A threonine on the exposed face of a helix lies at the centre of this site on the ubiquitin-like domain of Ubiquitin-like protein 4A from Pongo abelii. The binder is a nanobody, and both chains are numbered sequentially. Every verdict on binding, like every structure, comes from computation rather than measurement.

Target: MQLTVKALQGRECSLQVPEDELVSTLKQLVSEKLNVPVRQQRLLFKGKALADGKRLSDYSIGPNSKLNLVVKPLEK

Starting design: QVQLVESGGALVQPGGSLRLSCAASGFISSNSIMRWYRQAPGKEREWVAYIFSRDNYILYEDSVKGRFTISRDDARNTVYLQMNSLKPEDTAVYYCAKRSIRHSSISLASWGQGTQVTVSS

A model of the two together, with the target as the first chain:
Amino acid sequence: MQLTVKALQGRECSLQVPEDELVSTLKQLVSEKLNVPVRQQRLLFKGKALADGKRLSDYSIGPNSKLNLVVKPLEK
Amino acid sequence: QVQLVESGGALVQPGGSLRLSCAASGFISSNSIMRWYRQAPGKEREWVAYIFSRDNYILYEDSVKGRFTISRDDARNTVYLQMNSLKPEDTAVYYCAKRSIRHSSISLASWGQGTQVTVSS
């Protein structure tokens, strides 16, 4: 399925992922496309933060869904 | 295409340990996601452990966290699953899977044939 991930300042990407894939895999793909390390990513769908060990289907994310990316500052 | 062959499955007693191997026929790039899945009789195949080498990212399913350890040996093109403190509930066929990340997509999964793990008295 195709998803859109939107970040600040007009940054966005389109991604192709299986519907039953893990959130962690989506974050790896966002890391490749937008060059944001996974540990700095906060992905949101309809205001809910996505947990790495959950599947996209667990959040009812379907084809052509739009997600928001918040880039966290790197902290120790 | 990279072929995957699982090995190391056996019959063990509860509390025992096993190490599974997933040998690849070719190079496994750092952009590859390697996973272990398992399928018990009458159940859906479920993910167990996840490793992505580029970011040193490892994730475990909650029921195996603290007992199982995923690792990889790039020189041997092999992924391991160290299973400790085995329980009867861990009885399943264990599968290795590979997916690659390329730009904005994820490759089709490659699957092994599976290796049987049986935990019983």

In the starting design, the first baseline, binder residues Ile33, Arg35, Tyr50 and Ile106 surround that threonine, Thr25. CDR2 reaches along the target's helix and over to its Asp52, while CDR3 meets a neighbouring strand at Gln16. Each trial modifies the baseline, the best design so far, and is compared with it.

## Trial 1: Position 59

Leu59Ser is predicted to impair binding. Leu59 in CDR2 rests against target Asp52, and the variant cannot be placed reliably. Serine may be too small to cover this loop.

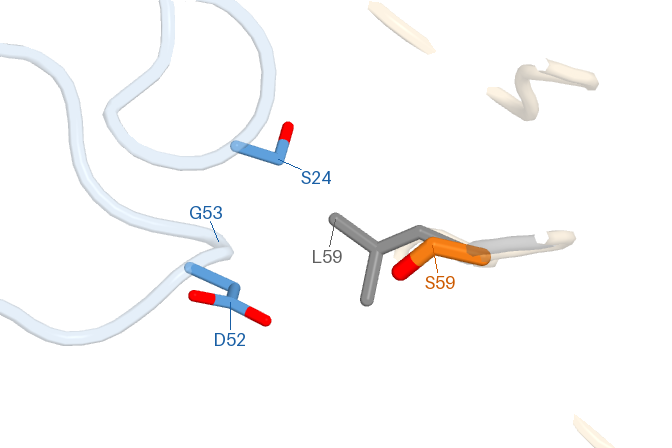
Leu59Ser overlaid on the baseline pose near target Ser24, Asp52 and Gly53, with the old side chain gray, the new orange and the target's residues blue. Only one of the repeated predictions is pictured each time, with dashes for its possible hydrogen bonds; some don't hold up in repeat predictions, and the text doesn't count them.

## Trial 2: Positions 35 and 50

Arg35Tyr/Tyr50Arg comes out behind in the prediction. Both original residues hydrogen-bond to target Thr25; Arg35 also pairs with target Glu21, and Tyr50 covers target Leu22 and Ser24. The variant has no dependable pose. A charge may fit poorly where the ring lay, but the two effects cannot be separated.

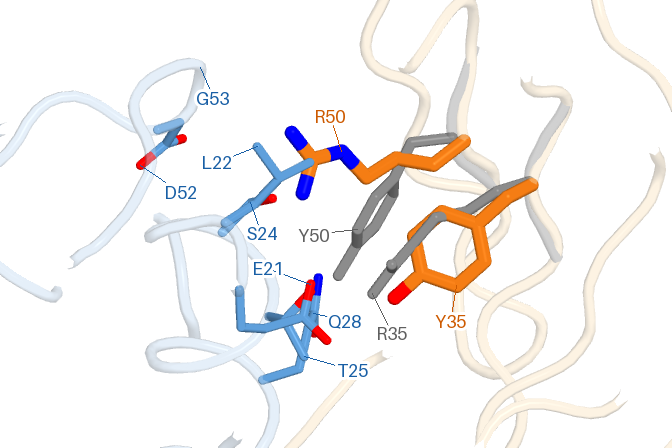
Arg35Tyr/Tyr50Arg overlaid on the baseline pose near target Glu21, Leu22, Ser24 and Thr25.

## Trial 3: Position 35

Arg35Thr leaves predicted affinity about the same, and the baseline stands. The shorter CDR1 side chain loses the salt bridge to target Glu21 and the hydrogen bond to Thr25, so these appear dispensable. Binder Tyr50 and Ile106 also lose some contact, while framework Trp47 gains a possibly compensating hydrogen bond to the backbone of target Gly53.

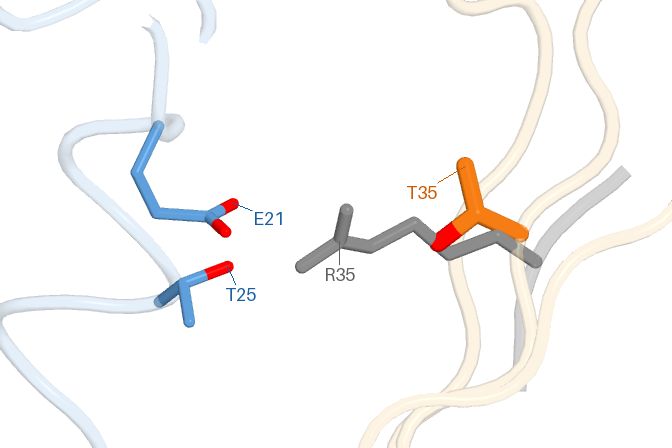
Arg35Thr beside target Glu21 and Thr25.

## Trial 4: Position 59

With Leu59Ile, predicted affinity decreases. Leucine's contact with target Asp52 gives way to an uncertain pose. Isoleucine is similarly hydrophobic but branches nearer the backbone, so this result and the serine together suggest that both shape and size matter.

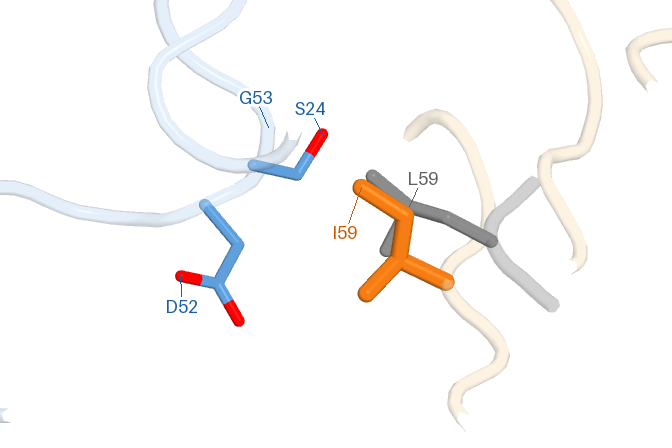
Leu59Ile beside target Ser24, Asp52 and Gly53.

## Trial 5: Position 55

Asp55Asn is predicted to improve binding and enters the baseline. The CDR2 aspartate only grazes target Ser31 and Val38, whereas asparagine hydrogen-bonds to Gln28 on the helix. A neutral amide can both donate and accept hydrogen bonds, which may suit this rather acidic face. Elsewhere, binder Tyr50 loses its bond to the target's Thr25 backbone, and Ile101 leaves target Leu29.

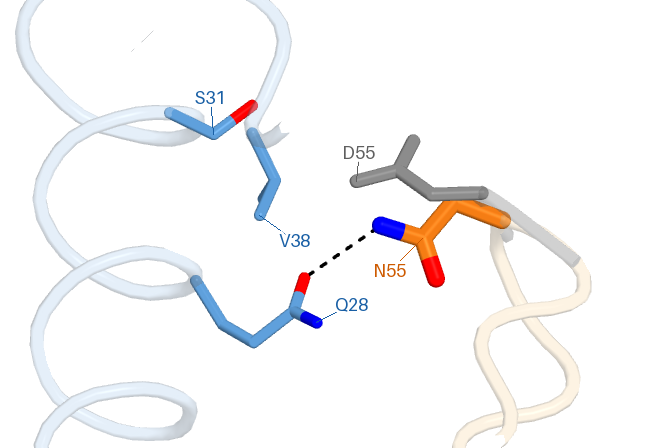
Asp55Asn beside target Gln28, Ser31 and Val38.

## Trial 6: Positions 99 and 106

Arg99Asp/Ile106Leu, both in CDR3, decreases predicted affinity. Arg99 forms a salt bridge with target Glu21, and Ile106 nestles among target Val17, Pro18, Thr25 and Leu29. No reliable pose emerges for the variant; charge repulsion, altered hydrophobic fit or both could be responsible.

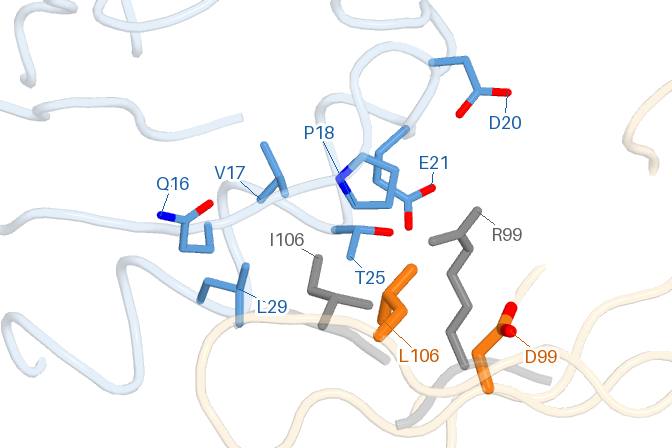
Arg99Asp/Ile106Leu near target Val17, Pro18, Glu21, Thr25 and Leu29.

## Trial 7: Positions 55 and 99

Asn55Asp/Arg99Thr comes out behind in the prediction. It removes the amide bonded to target Gln28 and the charge paired with target Glu21, leaving the new contacts uncertain. Trial 5 already disfavors aspartate at 55, so the threonine's own cost is unknown.

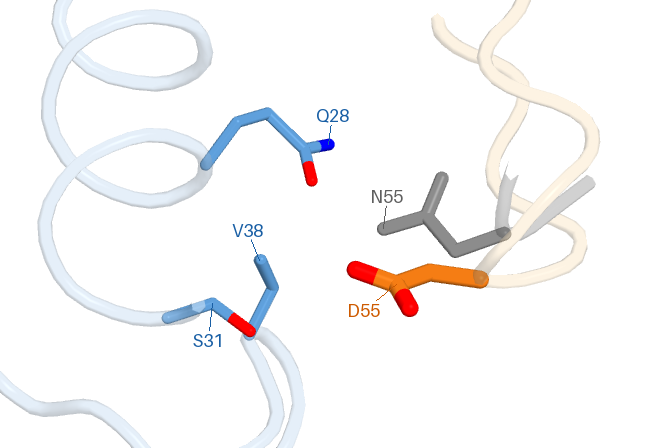
Asn55Asp beside target Gln28, Ser31 and Val38.

## Trial 8: Positions 50 and 57

Tyr50Ile/Tyr57Phe is predicted to impair binding severely. In the baseline's CDR2, Tyr50 hydrogen-bonds to target Thr25, and Tyr57 bonds to target Asp52 while lying against Ser24 and Val38. The variant cannot be positioned with confidence. Neither new side chain has a hydroxyl, a plausible cause, although neither replacement is tested alone.

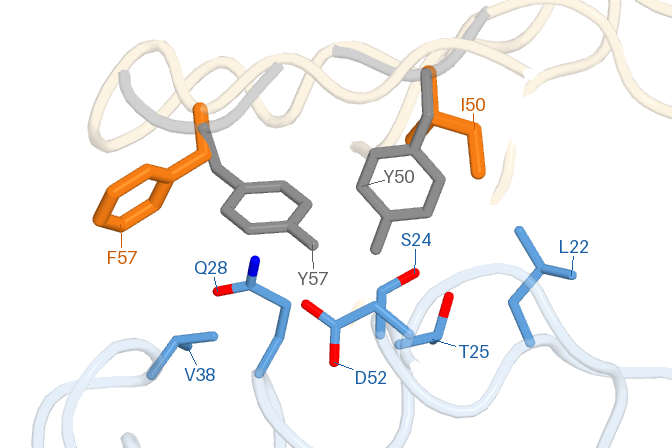
Tyr50Ile/Tyr57Phe overlaid on the baseline pose near target Leu22, Ser24, Thr25, Val38 and Asp52.

## Trial 9: Position 33

With Ile33Ser, predicted affinity decreases sharply. Ile33 in CDR1 sits against target Thr25, and the variant has no trustworthy pose. A small polar side chain probably leaves a gap beside the threonine at the centre of the interface.

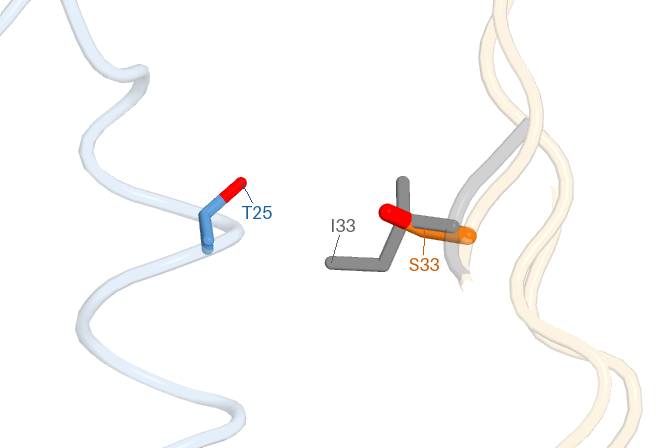
Ile33Ser overlaid on the baseline pose beside target Thr25.

## Trial 10: Position 108

Leu108Pro comes out ahead in the prediction and is carried forward. Neither residue makes lasting contact with the target, but binder Ile101 regains its contact with target Leu29. Proline restricts the backbone and may help shape CDR3, though direct contacts do not explain the gain.

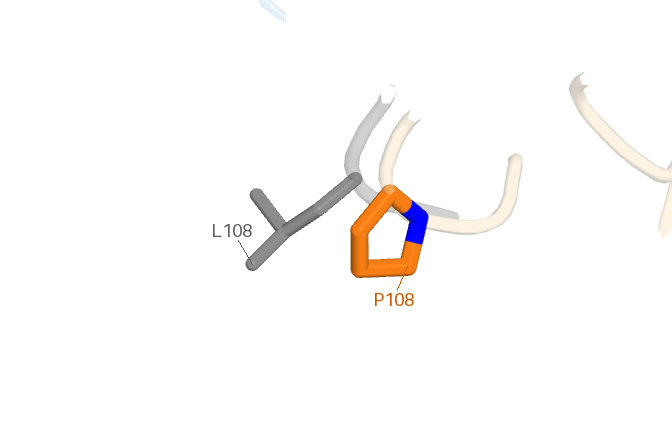
Leu108Pro, with no target residue near enough to draw.

## Trial 11: Position 52

Phe52Ile is predicted to impair binding. Either CDR2 side chain touches target Gln28, but binder Tyr57 loses its contacts with target Val38 and Asp52. That disturbance apparently outweighs a new salt bridge from Arg99 to target Asp20.

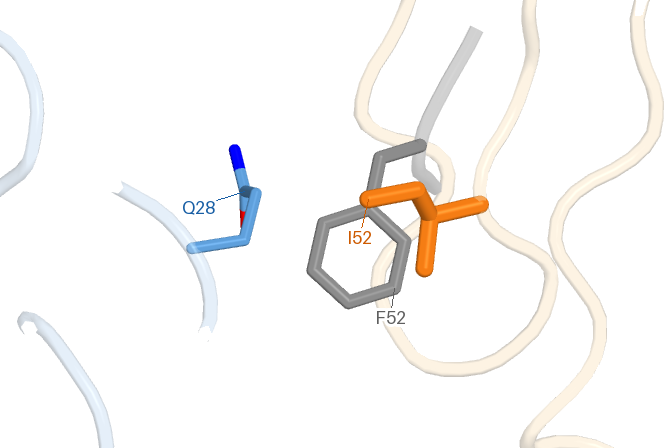
Phe52Ile beside target Gln28.

## Trial 12: Position 105

Ser105Pro decreases predicted affinity. This CDR3 position still rests on target Gln16, but its neighbour Ser104 loses the backbone-to-backbone hydrogen bond with that residue. Proline's rigidity may pull the loop out of line with the target's strand.

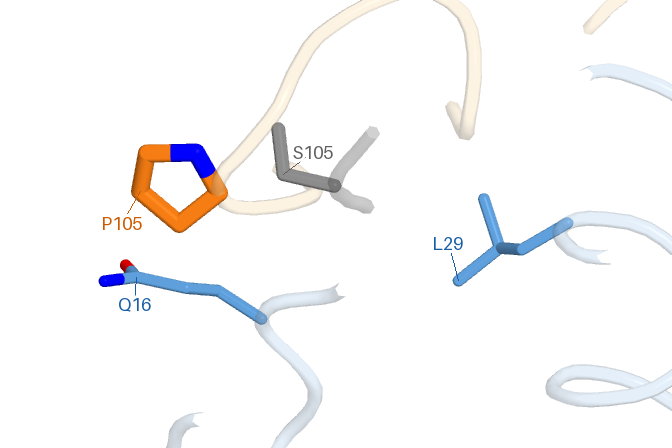
Ser105Pro beside target Gln16 and Leu29.

## Trial 13: Positions 52 and 104

With Phe52Ile/Ser104Gly, predicted affinity increases, and both replacements join the baseline. Ile52 stays against target Gln28. Gly104 gives up serine's contact with target Lys33, keeps the backbone bond to Gln16 and adds one to Glu32. Binder Ile101 now also touches Glu32, while Arg54 trades its salt bridge there for a bond to the target's Gln28 backbone.

Because Phe52Ile alone falls behind the same baseline, the gain likely depends on glycine, by itself or together with Ile52. Its flexibility may let CDR3 settle closer to the helix.

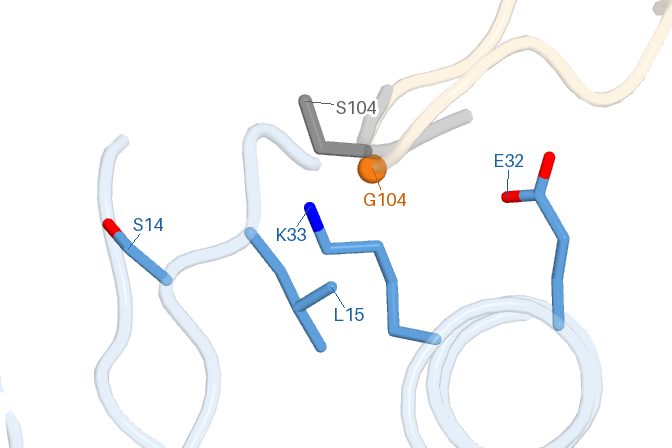
Ser104Gly near target Ser14, Leu15, Glu32 and Lys33.

## Trial 14: Position 101

Ile101His comes out far behind in the prediction. Ile101 in CDR3 lies across Gln28, Leu29 and Glu32 of the target's helix, and the variant's placement is unresolved. A flat, polar ring probably fits badly against the leucine and the carbon stems of its polar neighbours.

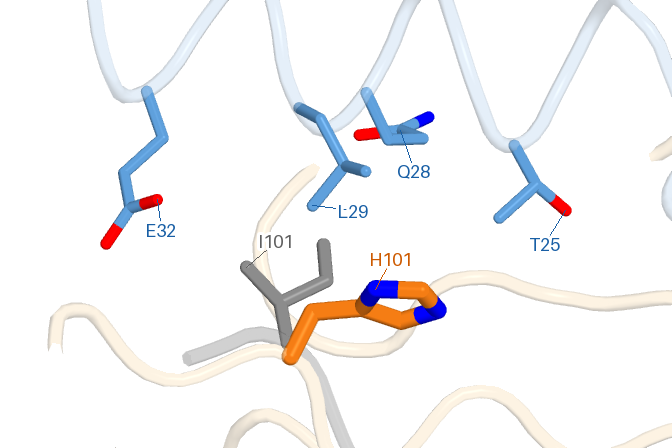
Ile101His overlaid on the baseline pose near target Thr25, Gln28, Leu29 and Glu32.

## Trial 15: Position 57

Tyr57His is predicted to impair binding greatly. Tyrosine spans target Ser24, Val38 and Asp52, whereas histidine only brushes Gln28, presumably for lack of reach. Binder Tyr50 also loses its bonds to target Thr25, and Leu59 leaves target Asp52. New polar contacts from binder Arg35, Tyr50 and Arg54 do not make up the difference.

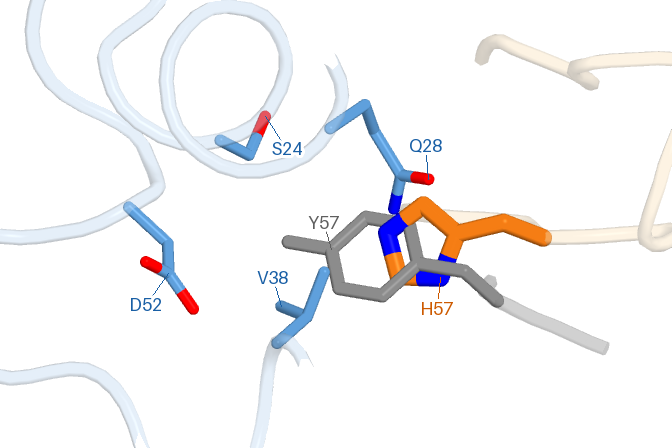
Tyr57His near target Ser24, Gln28, Val38 and Asp52.

## Trial 16: Positions 55 and 103

With Asn55Asp/His103Gly, predicted affinity decreases steeply. Asp55 hydrogen-bonds to target Ser31 and the Val38 backbone instead of Gln28, and Gly103 in CDR3 uses its backbone to keep a bond to target Glu32. Binder Trp47, Arg54 and Ser105 lose contacts. Aspartate probably contributes, as trial 5 suggests, but glycine's share is unknown.

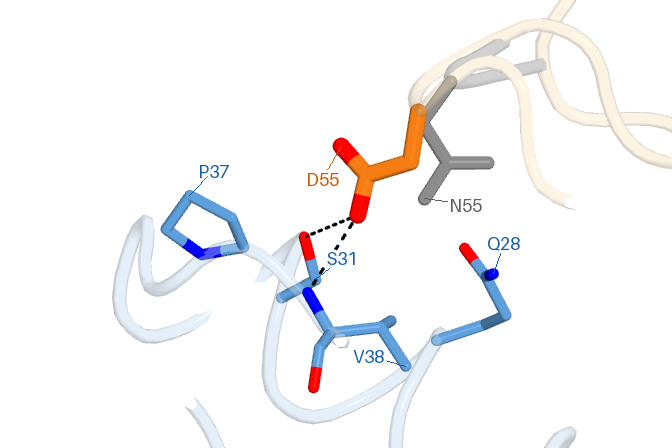
Asn55Asp near target Gln28, Ser31, Pro37 and Val38.

## The best design and the target's preferences

The best design is that of trial 13, carrying Phe52Ile/Asp55Asn/Ser104Gly/Leu108Pro. It comes out far ahead of the start in the prediction, with a confidently modelled interface.

Final design: QVQLVESGGALVQPGGSLRLSCAASGFISSNSIMRWYRQAPGKEREWVAYIISRNNYILYEDSVKGRFTISRDDARNTVYLQMNSLKPEDTAVYYCAKRSIRHGSISPASWGQGTQVTVSS

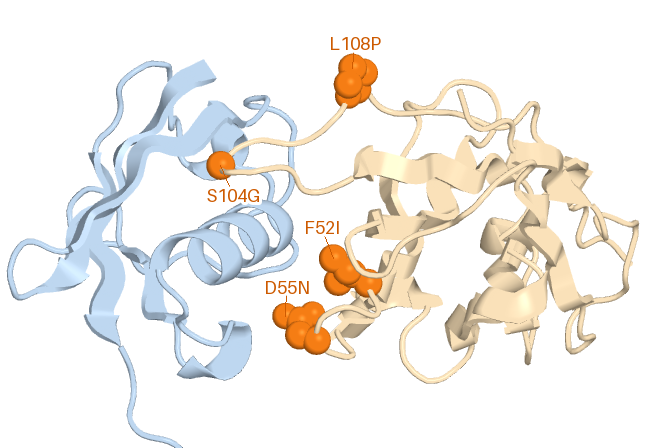
The final complex, with the target pale blue, the binder pale orange and side chains that differ from the start as orange spheres.

The predictions favor a binder that covers the target's helix around Thr25 and Leu29 with aliphatic side chains, here Ile33, Ile101 and Ile106. Tyrosines at binder positions 50 and 57 combine ring packing with hydrogen bonds to target Thr25 and Asp52, and leucine suits position 59. Also favored are a neutral amide at 55 facing target Gln28, proline at 108, and glycine at 104 bonded to the target's Gln16 backbone. Ile52 is supported only alongside that glycine.

Arg35 can give way to threonine at little predicted cost, whereas Arg99, opposite target Glu21, seems worth keeping, although it is only replaced in paired trials. The predictions disfavor serine at binder positions 33 or 59, isoleucine at 59, histidine at 57 or 101, aspartate at 55, proline at 105, and losing both interface tyrosines together.